Mutational analysis of a minibinder designed against 5-hydroxyisourate hydrolase

The target was 5-hydroxyisourate hydrolase.

Target sequence: MLFKMFGSQMISLLLLIPLTTWSASVPMVSISSHVLDTTIGKPAEGVMIVSHLLEGKIWKEIGTTFTGKDGRVKSVSPQFLLRNGTYKLFFDVESYFNKTGVESFYPYVEVVFKVNEPVHYHIPLTVTPYSYSTYRGS

Starting binder sequence: QWVFTISLFDLKDKKQWKVLAKSAKGFAKLLKNDPDLTADEPEFLRKAAQALRKTLEKDPKASVALKDEMERLDNQ

Folding the sequences together gives this model.
């Protein structure tokens, strides 16, 4: 066992520890969502979101998540490494509304979008039984 | 840079536009009371509410009905 004891080697080890704990972020694609029930003015808790990546002509399912109490999902595909491509988010709004006996005109809502850069994509959704809105947030 | 999609089934159906009129208050409630909105979510909510209002205003009967429903809800 070689001790790098005392003097410059101990100082170098301490300096390396701070440098090794500094990570350079590699820009990566990430996709989040936020579902808001605008009929009642509250976040929509427990909405199932199924994410897909287009491969050729086929939608590959890459994740299934549920919105939390705040209506949010931090990542729609927490176990899939995202890349550039065409994505689809499927929102099971009908099951959400059925929990409170509300009939939805929409059986589901789908949002299809392109990812062209290694940045964060925020895909929010407002819902009522008869309307929805979305945009690309940050 | 903003893309909004609003789909309405039947603006002449009283049940449907009552729900949509109620959502005008729902947008306001989220803007006022949700402490967890991110920096751009208030602007999203305002634009979504504006788009819904513009859709309802295309039908004069829907615009009057929206005003009446909002007054009814305010008196509860």

Every structure and every effect on binding described here was predicted by computation, not measured.

Round 1 combined W2N, F27L and L37M, and predicted affinity fell. In the starting binder, Phe27 of helix 1 packed against target Thr38, while Trp2 only grazed target Tyr135 and Leu37 lay at the edge of target His34 and Arg72. The variant could not be placed reliably on the target, and the loss could not be assigned to one mutation. The starting design remained the parent sequence.

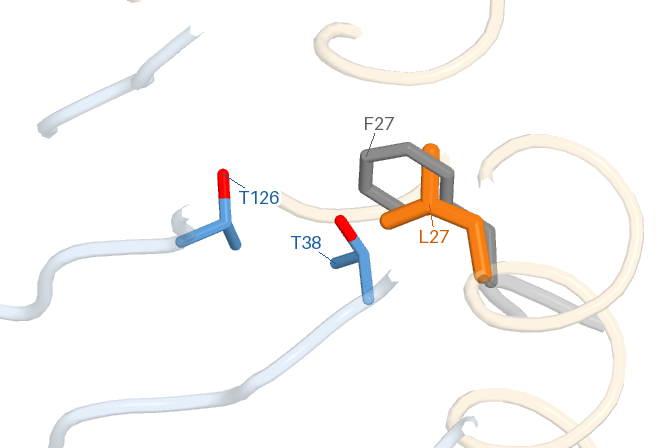
Binder mutation F27L beside target Thr38 and Thr126, with the old side chain in gray, the new one in orange and target residues in blue. Each close-up shows one of several predicted models, with close polar atoms joined by dashes; the text goes by what most predictions agree on, which may be fewer bonds.

In round 2, D40I sent computed binding sharply down. Binder Asp40, in helix 2, had rested on target Tyr135 and formed hydrogen bonds with target Ser138, including its backbone. An isoleucine side chain cannot make such bonds, which may explain the result, although no dependable model of the new complex emerged.

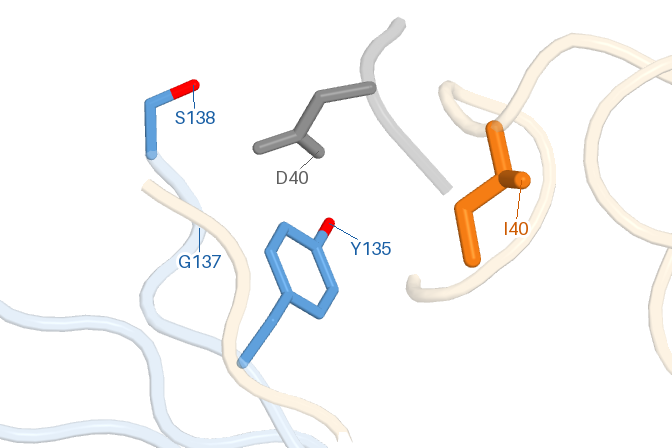
Binder mutation D40I, laid onto the earlier design's pose, with target Tyr135, Gly137 and Ser138.

The round 3 mutations, F4H, F27Y and F44S, were together disfavored by the calculation. Binder Phe44, in helix 2, had covered target Pro124, Thr126, Ser133, Thr134 and Tyr135, whereas binder Phe4 made only marginal contact. Serine could hardly fill the space left by the Phe44 ring, but with three changes and an uncertain binding mode, the cause stayed open.

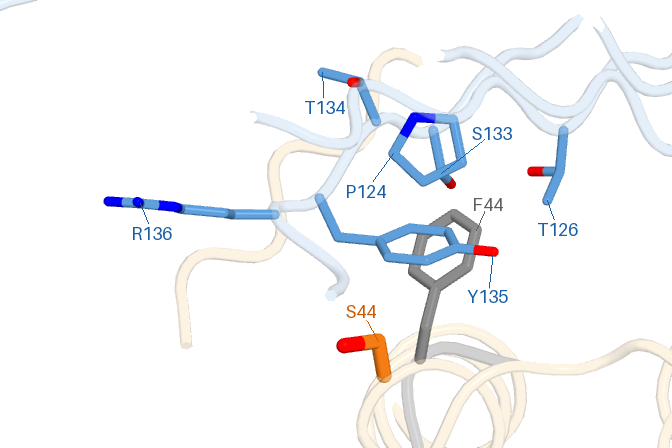
Binder mutation F44S with target Pro124, Thr126 and Ser133 through Arg136.

Round 4 paired F27Y with L37D and was predicted to be harmful. The pair added a hydroxyl to the ring that met target Thr38 and put a charge in a binder loop near target His34 and Arg72. Either polar group might have been costly to bury, but the variant's position was too uncertain to tell.

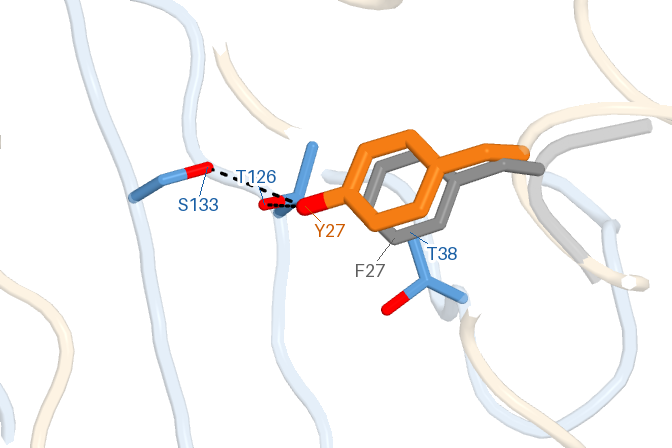
Binder mutation F27Y with target Thr38, Thr126 and Ser133.

With F9M and F27N in round 5, predicted affinity fell steeply, and no reliable complex was obtained. Binder Phe9, in a loop, had no persistent contact with the target, so removal of the ring against target Thr38 was the more obvious suspect. Every variant that replaced binder Phe27 had lost ground, although none changed it alone.

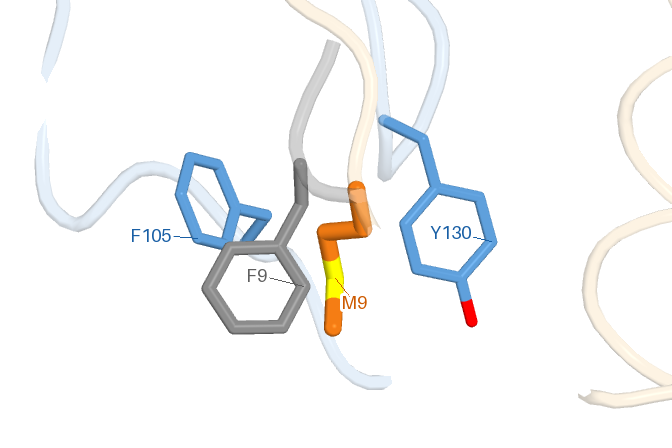
Binder mutation F9M with target Phe105 and Tyr130.

Round 6 tested L45T, which the calculation strongly disfavored. Binder Leu45, in helix 2, had made a hydrophobic contact with target Leu36. The shorter, more polar threonine probably could not maintain it and is also less suited to a helix, though the variant gave no trustworthy pose to confirm this.

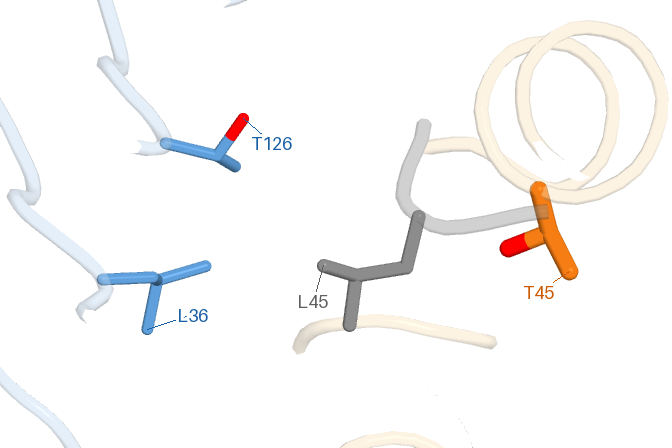
Binder mutation L45T with target Leu36 and Thr126.

In round 7, L8P was introduced and computed binding went up. Binder Leu8, in the loop after strand 1, had only brushed target Tyr106 and Tyr130, whereas the proline packed against target Phe105. Binder Gln1 and Val3 gained backbone-to-backbone hydrogen bonds with target Arg136 and Thr134, respectively, and the valine also packed against that threonine. Binder Asp40 loosened its contact with target Tyr135. Proline restricts the backbone, and here it may have helped strand 1 pair with the target's strand. This variant became the parent sequence.

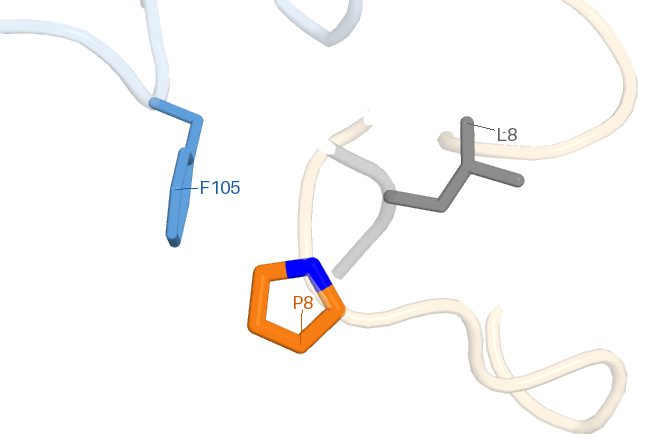
Binder mutation L8P with target Phe105, the old binder laid onto the new pose.

Round 8 brought A48F and a large fall in predicted affinity. Binder Ala48, in helix 2, had been just within reach of target Ser133. The variant could not be positioned with confidence, but a plausible reading was that the site had too little room for a phenyl ring.

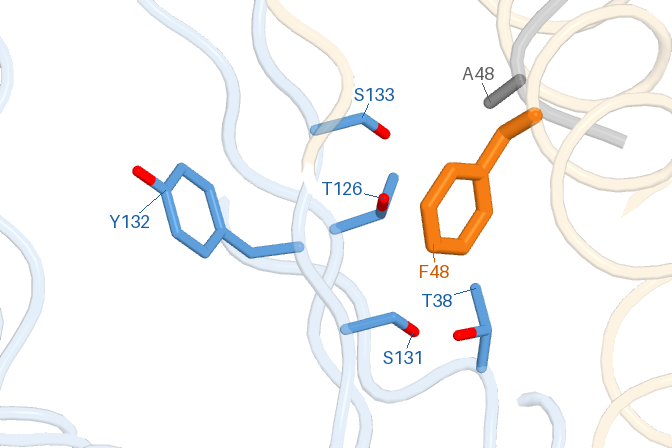
Binder mutation A48F with target Thr38, Thr126, Ser131, Tyr132 and Ser133.

Round 9 combined W2F, S7A and D68K, and predicted affinity rose. Binder Trp2 had packed against target Tyr135, and phenylalanine reached target Ser133 as well. Binder Ala7 gave up the serine's side-chain hydrogen bond to the backbone of target Tyr130, but kept its packing against target Phe105 and Tyr130 and its backbone hydrogen bonds to target Tyr106 and Tyr130. Binder position 68, in helix 3, had no lasting target contact in either form. Elsewhere, binder Phe44 gained contact with target Leu125, and binder Lys47 with target Tyr135. The smaller ring at position 2 may have allowed a closer fit, but no mutation was isolated. All three were carried forward.

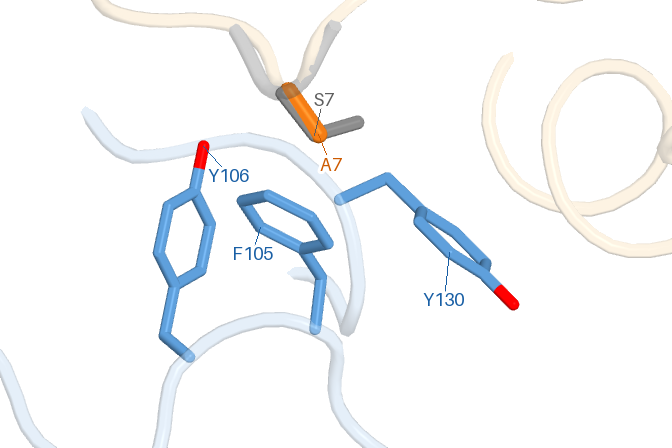
Binder mutation S7A with target Phe105, Tyr106 and Tyr130.

T5A, in round 10, was predicted to be harmless, with computed binding about level. Both residues at this strand 1 position packed against target Tyr132 and shared a backbone hydrogen bond with it, suggesting that the main chain mattered more than the side chain. A salt bridge between binder Lys15 and target Glu103 disappeared at no evident cost. The parent sequence kept Thr5.

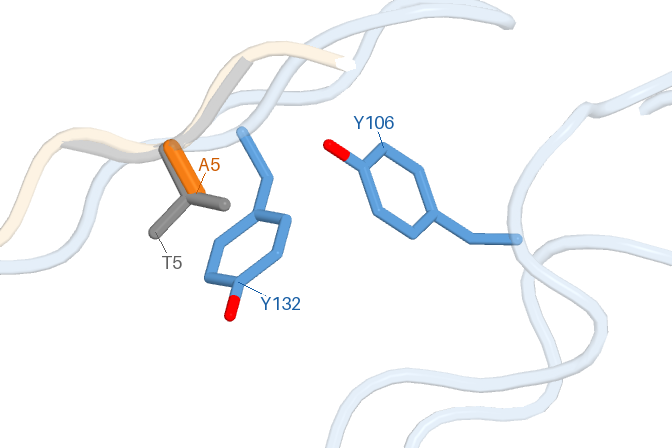
Binder mutation T5A with target Tyr106 and Tyr132.

Round 11 introduced Q16M and D40E, a pair favored by the calculation. In helix 1, binder Met16 lay against target Tyr130 as the glutamine had, offering the ring a less polar partner. Binder Asp40 had by then only skimmed target Tyr135 and Gly137, and the longer glutamate packed against both while keeping the charge. Either change could have supplied the gain, and both entered the parent sequence.

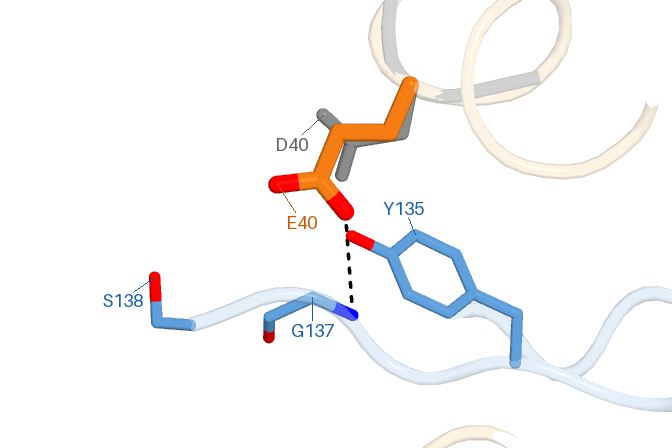
Binder mutation D40E with target Tyr135, Gly137 and Ser138.

After V3F and K22Q in round 12, computed binding went down. Binder Phe3 kept the backbone hydrogen bond with target Thr134, but its side-chain packing moved from that residue to target Tyr132. In helix 1, binder Lys22 had lain against target Thr39, whereas glutamine made only glancing contact with target Thr38 and Thr39. Binder Leu45 also lost its packing with target Leu36. The fit seemed to have loosened at several points, and neither mutation was kept.

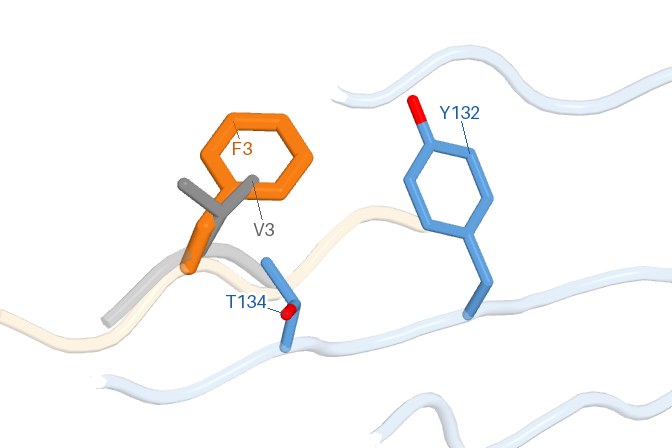
Binder mutation V3F with target Tyr132 and Thr134.

Round 13 joined F44L with A48F and was predicted to be very harmful. Binder Leu44 retained most of the phenylalanine's contacts but no longer reached target Leu125. Binder Phe48 packed against target Thr38, while binder Phe27 lost that contact. New packing of binder Glu41 with target Pro124 and binder Glu43 with target Tyr135 evidently did not compensate.

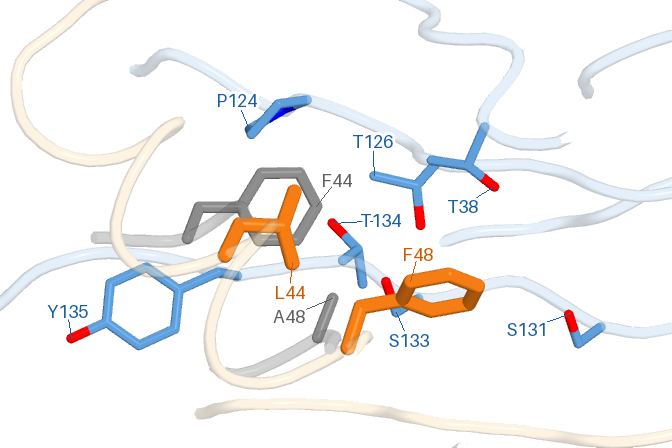
Binder mutations F44L and A48F with target Thr38, Pro124, Thr126, Ser131 and Ser133 through Tyr135.

Round 14 applied A48F alone to the current parent sequence, and predicted affinity again fell sharply. Where alanine had lightly touched target Ser133, the ring pressed against target Thr38, which binder Leu30 now also contacted. The added contacts may have reflected crowding that kept helix 2 from seating properly. Because A48F sufficed for a large loss, round 13 said little about leucine at binder position 44.

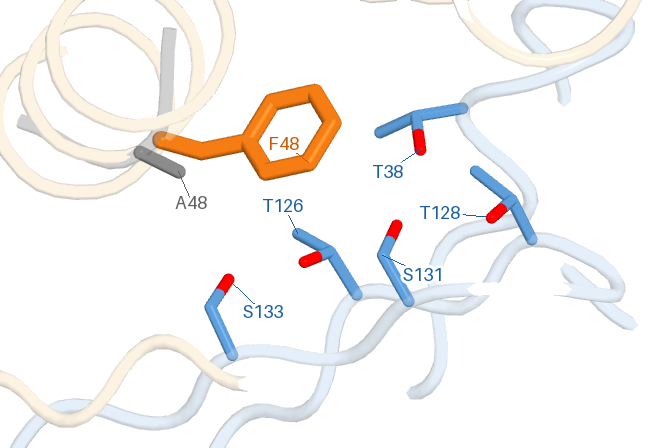
Binder mutation A48F with target Thr38, Thr126, Thr128, Ser131 and Ser133.

In round 15, F4S and F44I drove computed binding far down. Binder Phe4, in strand 1, had packed against target Ser131 and Ser133, and serine replaced this with a hydrogen bond to the latter. Of the broad patch under binder Phe44, isoleucine retained only target Tyr135. Target Thr38 gained packing from binder Leu30 and lost it from binder Ser23. Reduced aromatic coverage of the target's strands was the likely cause, though the two mutations could not be separated.

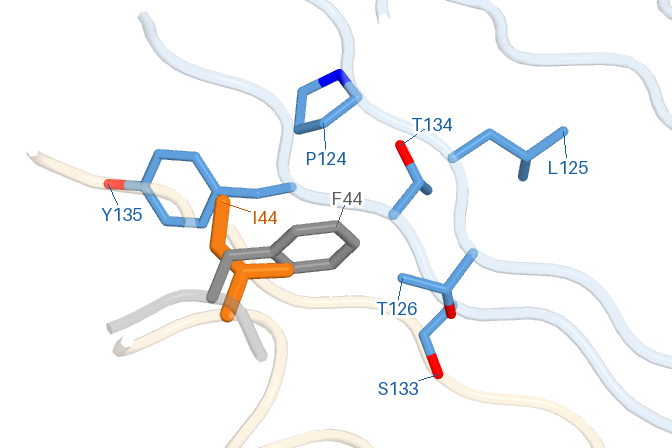
Binder mutation F44I with target Pro124 through Thr126 and Ser133 through Tyr135.

I6A, the mutation in round 16, was disfavored by the calculation. Binder Ile6, in strand 1, had packed against target Ser131, while alanine scarcely reached target Tyr106, Tyr130 and Ser131. Unlike neighboring position 5, this site appeared to need side-chain bulk.

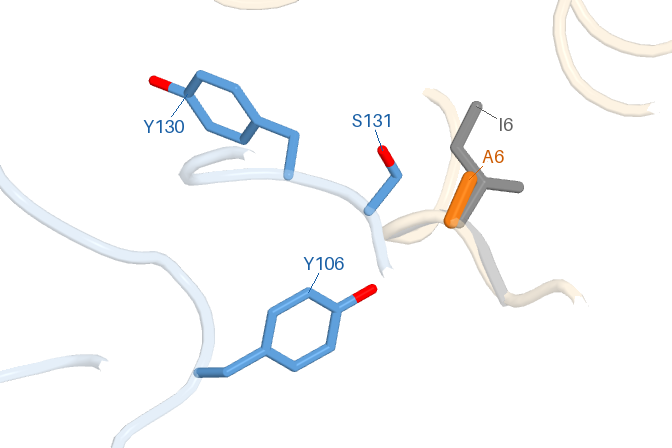
Binder mutation I6A with target Tyr106, Tyr130 and Ser131.

Round 17 tested F2Y, and predicted affinity fell. Binder Phe2 had sat against target Ser133 and Tyr135, but tyrosine made only faint contact with target Thr134 and Tyr135. The added hydroxyl may have prevented the ring from settling in the same place. A new contact between binder Leu20 and target Tyr130 did not offset the loss.

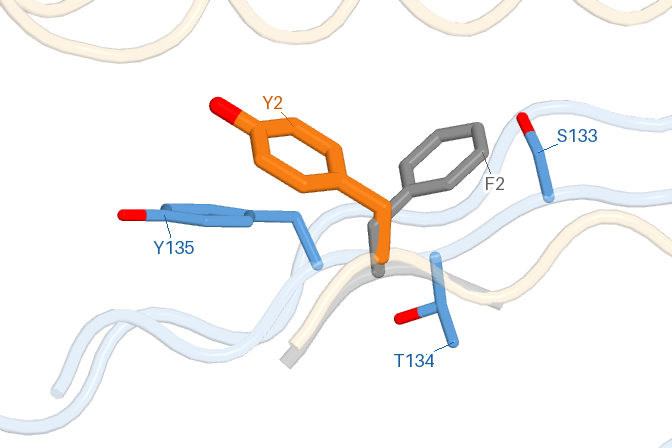
Binder mutation F2Y with target Ser133, Thr134 and Tyr135.

In round 18, G26T was predicted to be harmful. Binder Gly26, in helix 1, had lightly touched target Thr38 and Gly41, and threonine added packing against target Ile40. However, binder Ser23, Lys29 and Leu30 lost their packing with target Thr38, Gly41 and Lys42, respectively. The branched side chain probably wedged the helix away from this target loop, and glycine was retained.

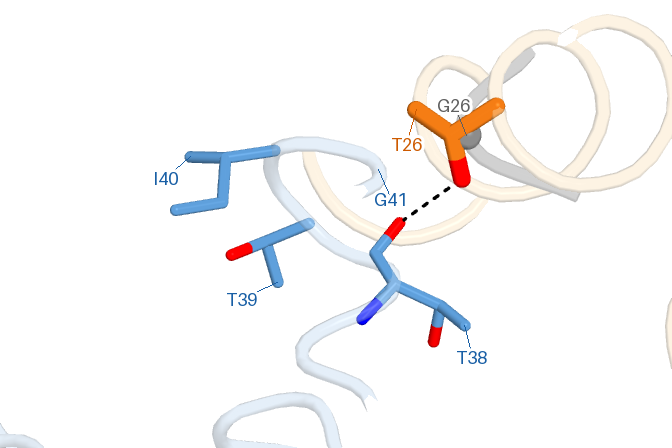
Binder mutation G26T with target Thr38, Thr39, Ile40 and Gly41.

The best design overall was the parent sequence established in round 11, carrying W2F, S7A, L8P, Q16M, D40E and D68K. Its computed binding was far better than that of the starting design, and its interface was modelled with confidence.

Final binder sequence: QFVFTIAPFDLKDKKMWKVLAKSAKGFAKLLKNDPDLTAEEPEFLRKAAQALRKTLEKDPKASVALKKEMERLDNQ

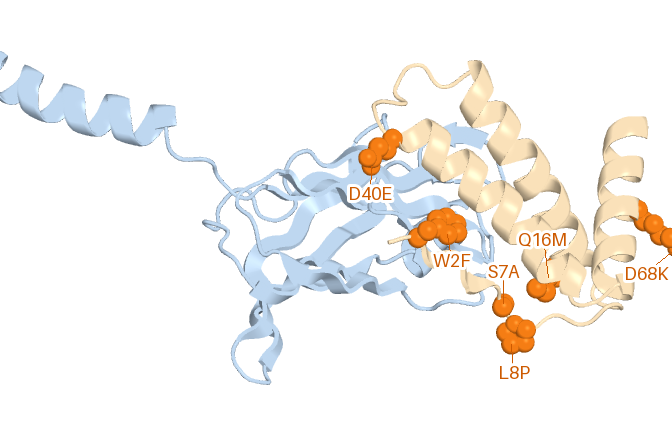
The whole final complex, with the target in pale blue, the binder in pale orange and the side chains that differ from the start as orange spheres.

Taken together, the predictions favored a binder whose first seven residues paired, backbone to backbone, with the target from Tyr130 to Arg136. Along this binder segment they favored phenylalanine over tyrosine at position 2, isoleucine over alanine at position 6, and a following Pro8 against target Phe105, while position 5 tolerated alanine. Support for binder Val3 and Phe4 came only from combined mutations. In helix 2, the favored arrangement placed binder Phe44 across the target's strands, hydrophobic Leu45 against target Leu36, and an acidic residue at position 40 near target Tyr135. Binder Glu41, which was never varied, formed hydrogen bonds with target His34 and His122 and a salt bridge with target Arg72. In helix 1, binder Met16 met target Tyr130, and binder Lys22 and Phe27 met target Thr39 and Thr38, although none was tested alone. The predictions disfavored variants that shrank the large hydrophobic side chains at positions 4, 6, 27, 44 and 45, and also those that added bulk at binder Gly26 or Ala48, where small residues appeared to let both helices lie close to the target.